The target is dynein light chain from Saccharomycetales.

Target sequence: MSTDMQEVVFNLTEKALQSYKKNAELSAYLKKEMDKQYGTTWHCIVGKNFGSFVSHEAGNFIYFYIGDRAFQLFKTS

Starting nanobody, numbered sequentially along the chain: QVQLQESGGGLVQAGGSLRLSCAASGSFSSSIYVGWYRQAPGKEREFVAGIFRTGRTTYADSVKGRFTISRDNDTVYLQMNSLKPEDTAVYYCAALDLLGVPGTPGRRYWGQGTQVTVSS

Structure prediction before any mutation:
């Protein structure tokens, strides 16, 4: 994921955490904003403790912690 | 790589205040998010407060209204007011540095911790 796109994701995550507490609301917000800014189709998983393994479009994946929550965001064609 | 060092811990009576500091080996200008976490004996490490590079803050419900996280270019602070015995723990700071790959979330860099003890 490019440095510019990373900054967008982190800014959106920061804004989401101001507005929403529930993981489902956070994931919906992030997915919708990425679809809007970068085109479909984005997917987002938010949680404190989960396993995952996904296929994604090259260069369109990010996976990180903010607080005690993990955020996974990726694009499929 | 970021190297982190906490300071400012100590013994304080209930109702008192402490200010913790987290210094980075460089500056925090490249750190997107820095968080404070704590671990009491026999318990899992828990989130306390965090600050984005923009200055936006997040707090655990247990500390809202009592603790304030802030930053300057070189240091992240945790002002702890109205301390309770249940706040007794080793306090750690951590910085987000790596963005992860499928199956593995991004790396966080941890400090060594500073002890906070709140006597009743």
């Amino acid at each position: 994921m490019s440095t510019d796109m990373q900054e967008v994701v982190f800014n959106l995550t920061e804004k989401a955490l101001q507005s929403y507490k529930k993981n489902a609301e956070l994931s919906a917000y992030l997915k919708k904003e990425m679809d809007k800014q970068y085109g479909t189709t984005w997917h987002c998983i938010v949680g404190k403790n989960f396993g995952s393994f996904v296929s994604h479009e090259a260069g369109n994946f990010i996976y990180f912690y903010i607080g005690d929550r993990a955020f996974q965001l990726f694009k499929t064609s | 790589q970021v190297q982190l060092q906490e300071s400012g811990g100590g013994l304080v009576q209930a109702g008192g205040s402490l200010r913790l500091s987290c210094a980075a080996s460089g500056s925090f200008s490249s750190s997107i998010y820095v968080g404070w976490y704590r671990q009491a004996p026999g318990k899992e490490r828990e989130f306390v407060a965090g600050i984005f590079r923009t200055g936006r803050t997040t707090y655990a419900d247990s500390v809202k209204g009592r603790f304030t996280i802030s930053r300057d270019n070189d240091t992240v602070y945790l002002q702890m007011n109205s301390l309770k015995p249940e706040d007794t723990a080793v306090y750690y700071c951590a910085a987000l540095d790596l963005l992860g790959v499928p199956g593995t979330p991004g790396r966080r860099y941890w400090g060594q911790g500073t002890q906070v003890t709140v006597s009743s």

Every structure and outcome here is computed, and none is measured.

What does L to F at position 96 do for binding: gain, loss or neither? The binder's L96, in CDR3, rests against the target's F10 and F64. The prediction is a loss. The mutant has no reliable bound position, so its contacts can't be read, but a rigid ring may fit less easily than leucine beside those two aromatics.

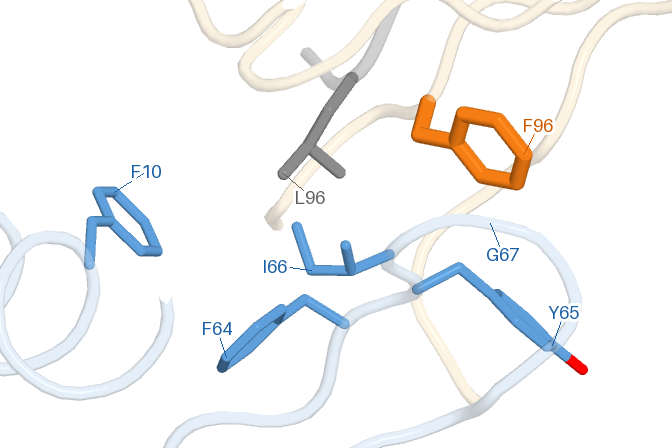
L to F at position 96, with the old side chain in gray, the new one in orange, and target residues including F10 and F64 in blue. Only one of the repeated predictions is pictured each time, with dashes for its possible hydrogen bonds; the description keeps to bonds found in a majority of the models.

Would I regret ordering P to Y at position 105, where the CDR3 proline lies against target Y63 and Y65? No, predicted binding improves, and this mutant becomes the working design. The binder shifts, and Y105 meets target F61 and Y63. Binder L98 reaches target F10 and binder T104 forms a backbone hydrogen bond with target Y63, while the binder's L99 and P102 give up some packing. Both the aromatic contact and the loop's new position could contribute.

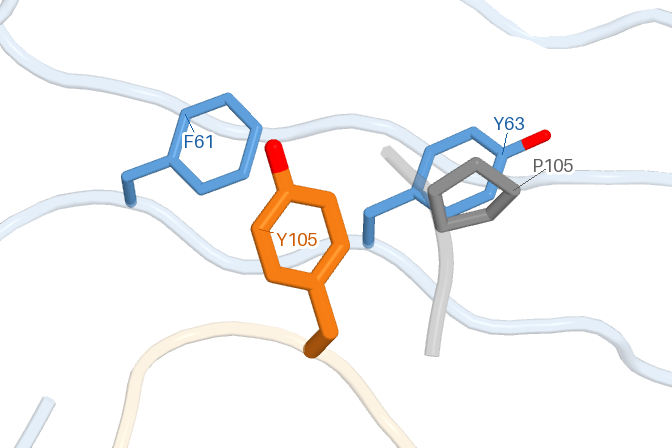
P to Y at position 105 beside target F61 and Y63, with the old binder laid onto the new pose.

Would G to F at position 106, together with R to P at position 108, change binding? The binder's G106 pairs backbone to backbone with target Y63, and its R108 leans on target Y65. Yes, binding is predicted to weaken. F106 keeps the backbone bond and touches target Q6, F10, I62 and F64, but P108 makes no lasting contact. Losing arginine may outweigh the added packing, though either edit could be responsible.

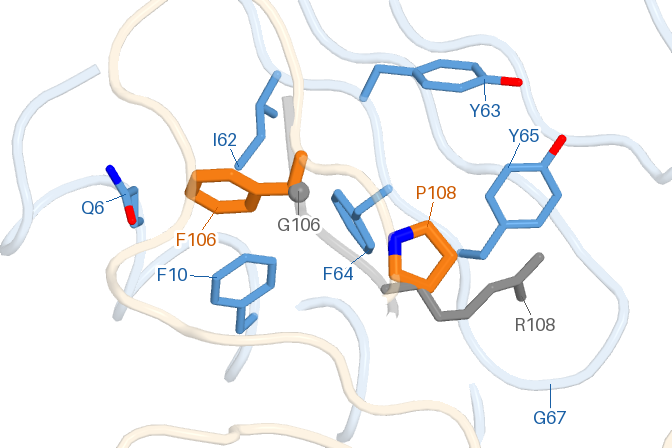
G to F at position 106 and R to P at position 108, with target residues including F10, Y63, F64 and Y65.

Is G to I at position 103, plus R to K at position 108, positive, negative or null for affinity? G103 has no regular partner on the target, while R108 contacts target Y65. Negative, by the prediction. K108 still reaches Y65, I103 only grazes target Y63, and binder Y105 loses its hold on that tyrosine. The loop may need glycine's flexibility, or lysine may be an imperfect substitute for arginine.

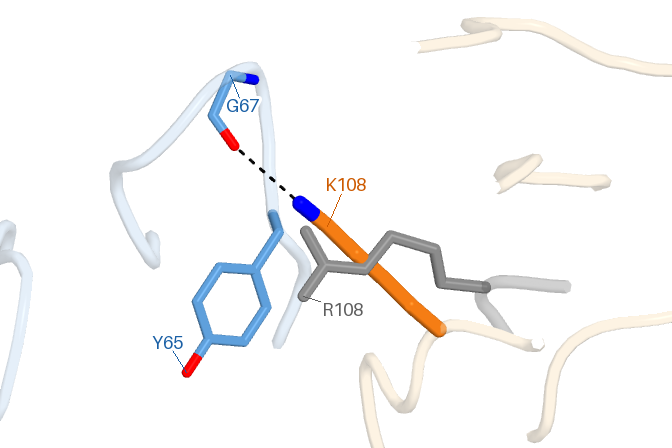
R to K at position 108, with target Y65 and G67.

Does I to F at position 32 make the binder stick better? This CDR1 isoleucine sits against F10 on the target's helix. No, predicted binding is far worse, and no convincing complex emerges. A plausible reading is that the space beside F10 is too tight for another ring.

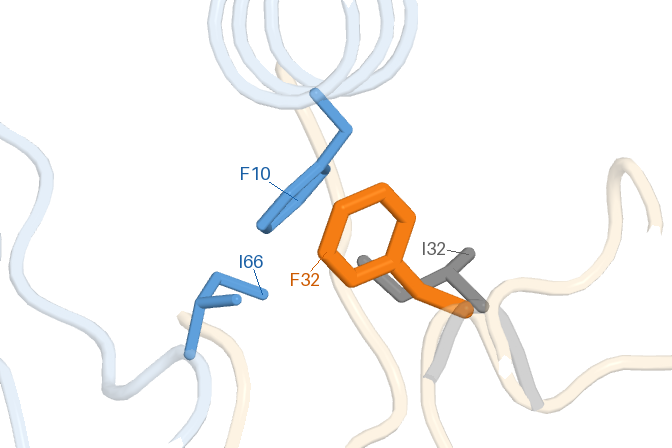
I to F at position 32, laid onto the earlier pose beside target F10 and I66.

Is the binder worse after G to W at position 106, the glycine whose backbone bonds to target Y63? Yes, it is predicted to bind far worse, and its placement becomes uncertain. Tryptophan may be too bulky to fit where the two backbones approach so closely.

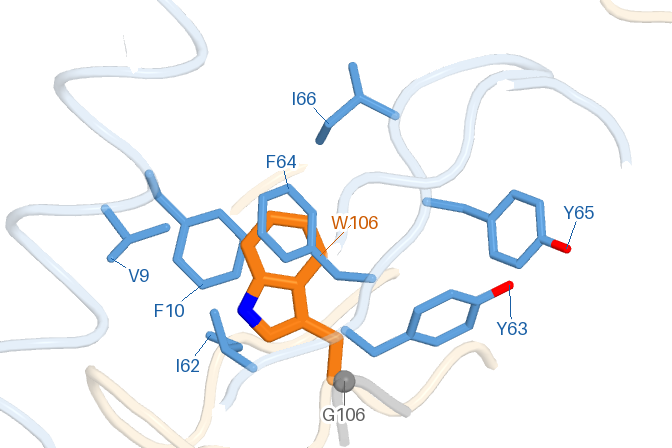
G to W at position 106, laid onto the earlier pose near target F10, I62, Y63 and F64.

Is T to E at position 104, with Y to I at position 105, a gain, a loss or neutral? T104 bonds to the backbone of target Y63, and Y105 lies against target F61 and Y63. Predicted binding is about the same, so the working design stays. E104 now rests on F61, I105 only brushes the two rings, and binder L98 picks up target E7. The gains and losses may cancel.

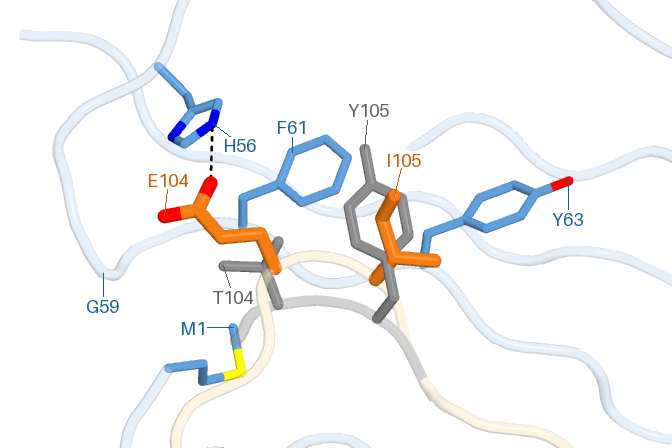
T to E at position 104 and Y to I at position 105, with target residues including F61 and Y63.

Would I regret G to M at position 106, again replacing the glycine paired with target Y63? Probably, since computed binding is far worse. There is no dependable pose to explain why. Even a flexible hydrophobic side chain seems hard to accommodate, at least with the rest of the loop as it stands.

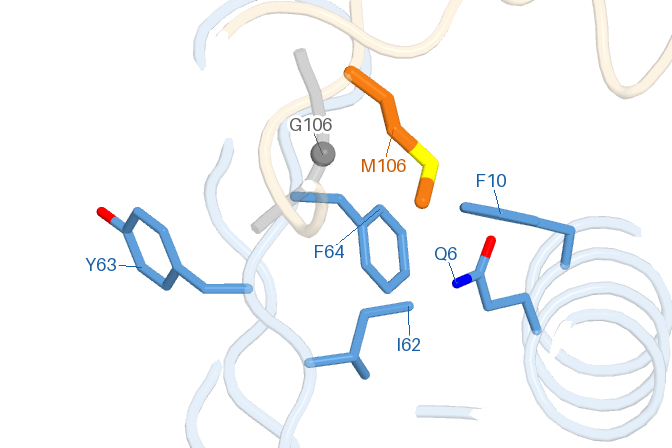
G to M at position 106, with target Q6, F10, I62, Y63 and F64.

Would binding differ with R to Y at position 53 and T to R at position 54? In CDR2, R53 forms a salt bridge with target E7, and T54 touches and hydrogen bonds to target E14. Yes, it is expected to be far weaker, with no trustworthy bound arrangement. Disturbing both polar anchors is a likely cause, though their shares can't be separated.

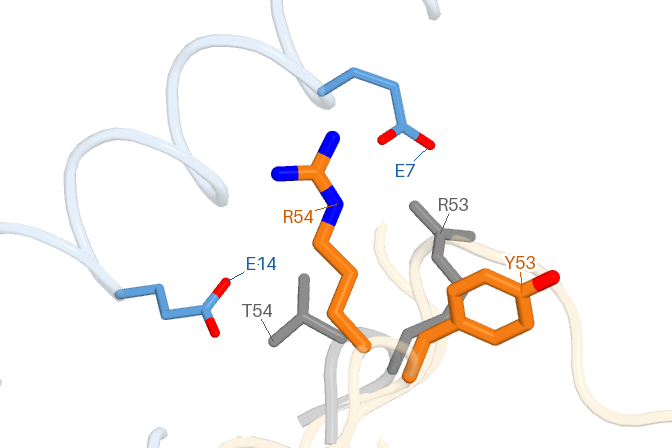
R to Y at position 53 and T to R at position 54, laid onto the earlier pose beside target E7 and E14.

How does R to K at position 53, with V to Y at position 101, rate for affinity? R53 pairs with target E7, while V101 has no consistent target contact. Strongly negative, the prediction says, and the pose is unresolved. Lysine keeps the charge, so arginine's reach and shape may matter, or the new tyrosine may upset CDR3.

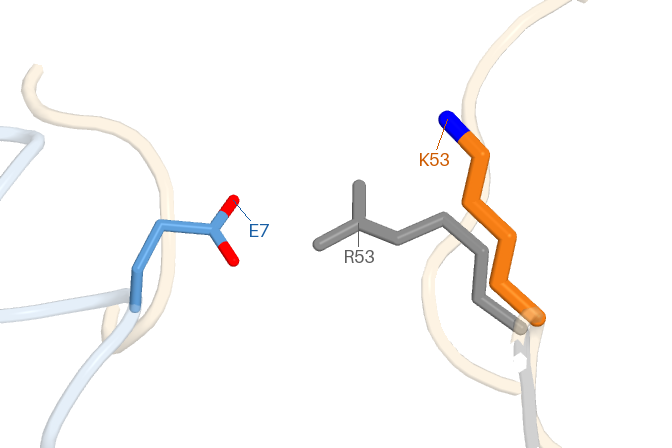
R to K at position 53, laid onto the earlier pose beside target E7.

Does the binder hold on better with R to W at position 56? This CDR2 arginine lies against target E14 and Q18. Yes, predicted binding improves greatly, and the edit joins the working design. W56 keeps both contacts and adds target L17, while binder L98 gains target E7. The broad indole ring probably suits this stretch of helix because it can cover the leucine along with the nonpolar stems of its polar neighbors.

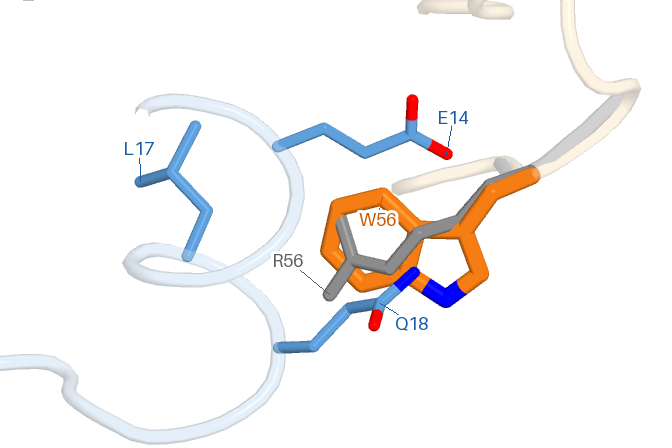
R to W at position 56, with target E14, L17 and Q18.

Is it a worse binder after Y to V at position 33 and W to L at position 56? Y33 touches target I66 and G67 and hydrogen bonds to the G67 backbone, while W56 covers target E14, L17 and Q18. Yes, modelled binding is far worse. V33 keeps only I66, and L56 misses L17. Both smaller side chains give up contacts, and a new hydrogen bond between binder F47 and target D68 apparently can't compensate.

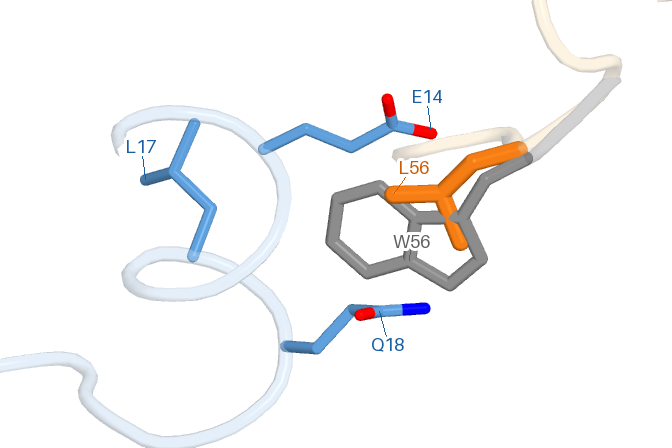
W to L at position 56, with target E14, L17 and Q18.

Should T to E at position 104, with G to L at position 106, count as a gain, a loss or neutral? Both old residues make backbone hydrogen bonds with target Y63. It is a predicted gain, and both edits enter the working design. Those bonds survive, E104 adds target F61, and L106 nestles against target F10, I62 and F64. Binder V101, P102 and G103 engage target Q6, S2 and M1 respectively, though binder L96 loses F10.

Leucine looks well suited to this hydrophobic patch, but it is never tried alone. Since the mutants with phenylalanine, tryptophan or methionine here all fare worse, the benefit may depend on leucine's particular shape, on having E104 nearby, or on both.

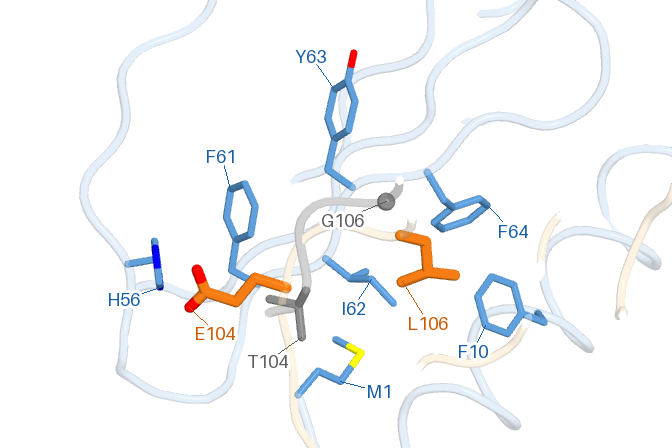
T to E at position 104 and G to L at position 106, with target residues including F10, F61, I62, Y63 and F64.

Would F to V at position 52 alter binding? The CDR2 phenylalanine spans E14 on the target's helix and I66 on its strand. Yes, predicted binding is far weaker. V52 retains only E14, and several contacts elsewhere rearrange. Valine is probably too short to bridge helix and strand.

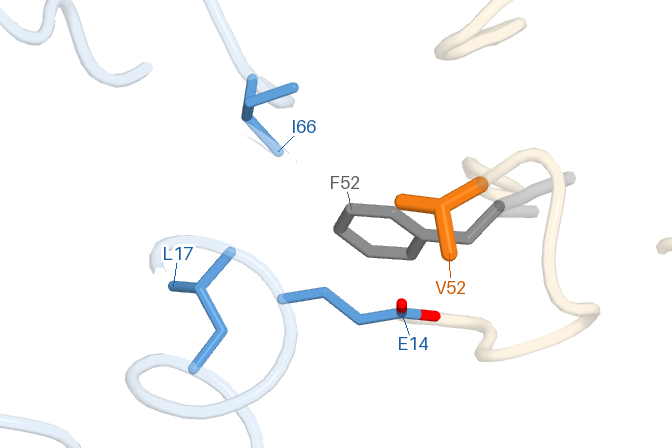
F to V at position 52, with target E14, L17 and I66.

Is G to D at position 100, with R to G at position 108, positive, negative or null? G100 skims target T3, while R108 rests on target Y65 and now hydrogen bonds to the backbone of target G67. Negative for predicted affinity. D100 still only skims T3, G108 has no stable contact, and binder V101 loses its bond to target Q6 as binder L99 gains one to T3. The missing arginine is the likelier cause, but the aspartate can't be cleared.

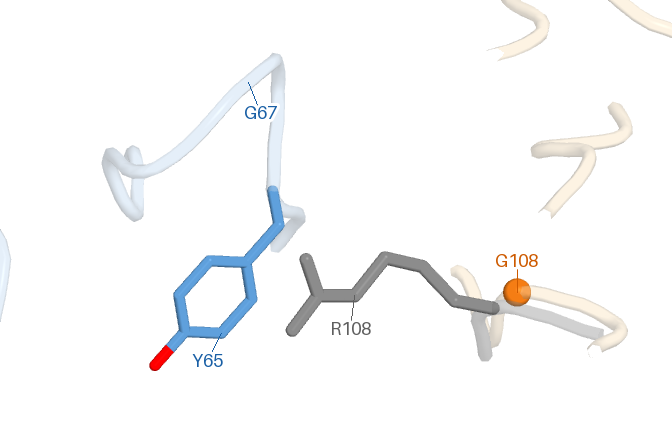
R to G at position 108, with target Y65 and G67.

Do I to L at position 32 and E to H at position 104 tighten the binder's grip? I32 contacts target F10, and E104 contacts target F61 and the Y63 backbone. No, computed binding gets worse. Both replacements keep those partners, but packing shifts around them. Target F10 trades binder L106 for Y33, F52 and L96, while binder L96 loses target F64 and binder Y105 loses target F61. That reshuffling may account for the decline.

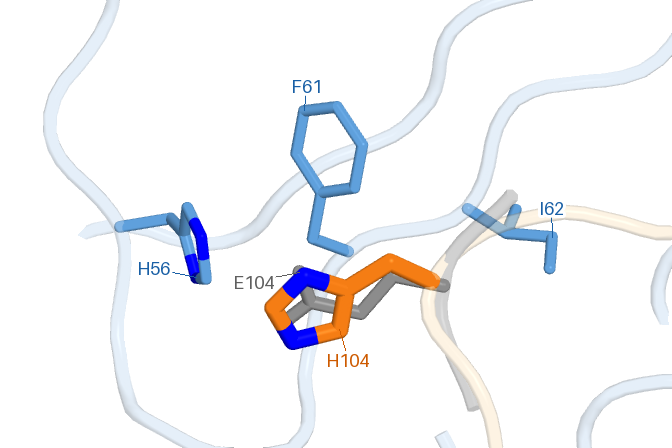
E to H at position 104, with target H56, F61 and I62.

Is the binder any worse with G to P at position 100, where glycine only grazes target T3? No, it is predicted to bind about the same, and the working design keeps glycine. P100 touches T3 just as lightly, suggesting that this spot tolerates a stiffer backbone without profiting from it.

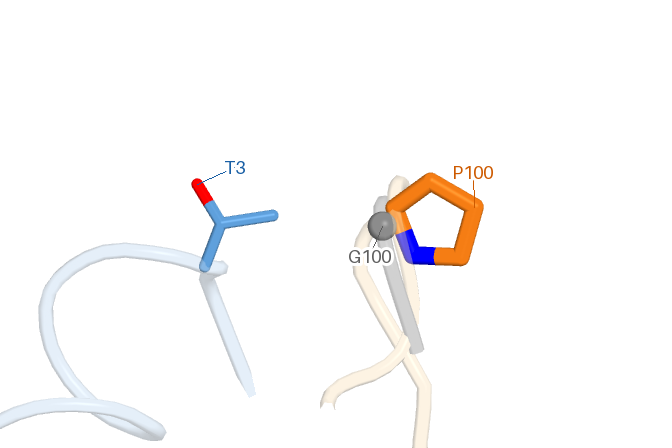
G to P at position 100, with target T3.

Is I to V at position 32, trimming the side chain that meets target F10, a gain, a loss or neutral? Neutral for predicted binding, so isoleucine stays. V32 still reaches F10, which gains binder Y33 and F52 as partners and loses L98 and L106. Valine shares isoleucine's branching close to the backbone, which may be why it serves about as well.

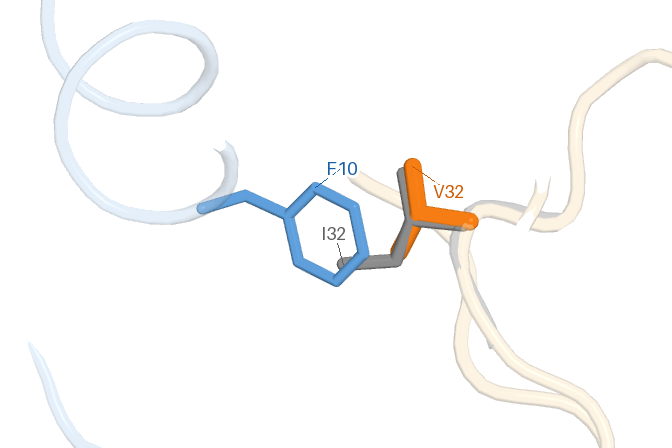
I to V at position 32, with target F10.

Would I regret ordering Y to F at position 105, where the tyrosine sits against target F61 and Y63? Not really, as predicted binding is essentially unchanged, and the working design keeps tyrosine. F105 holds both contacts, which suggests that the ring does the work and the hydroxyl adds little.

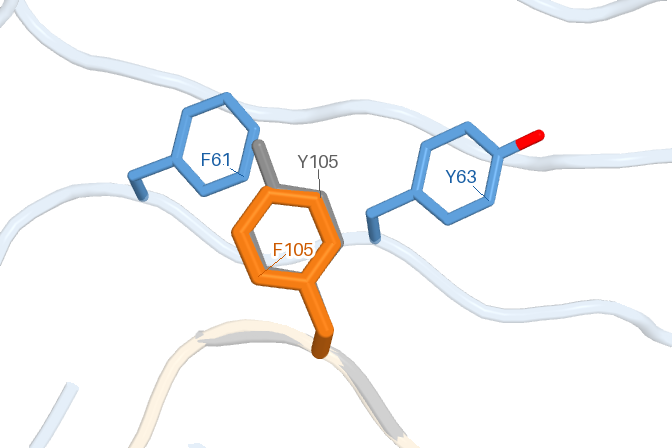
Y to F at position 105, with target F61 and Y63.

The best design overall carries R to W at position 56, T to E at position 104, P to Y at position 105 and G to L at position 106. It is predicted to bind far better than the starting nanobody, with a confidently modelled interface.

Final sequence: QVQLQESGGGLVQAGGSLRLSCAASGSFSSSIYVGWYRQAPGKEREFVAGIFRTGWTTYADSVKGRFTISRDNDTVYLQMNSLKPEDTAVYYCAALDLLGVPGEYLRRYWGQGTQVTVSS

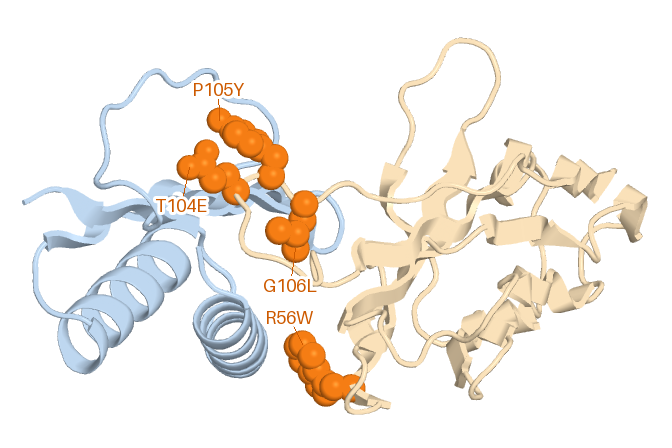
The whole final complex, with the target in pale blue, the binder in pale orange, and side chains that differ from the start as orange spheres.

Along this target's helix, the predictions favor large aromatics beside polar anchors. Binder W56 covers target E14, L17 and Q18, and binder F52 bridges to target I66, while the binder's R53 and T54 hold the target's E7 and E14. Next to target F10, binder position 32 does best with a compact, branched isoleucine or valine.

Along the target's strand, they favor a CDR3 that pairs its backbone with target Y63 and places an aromatic ring at 105, with E104 and L106 together reaching target F61 and the F10, I62 and F64 patch. The binder's Y33 and R108, which both hydrogen bond to target G67, look worth keeping, although they, like R53 and T54, are only ever changed alongside another edit.

The predictions argue against phenylalanine at binder position 32 or 96, tryptophan or methionine alone at 106, and shrinking the aromatic at 52. Added hydrophobic bulk appears to pay only where its shape fits the surface and the polar anchors stay in place.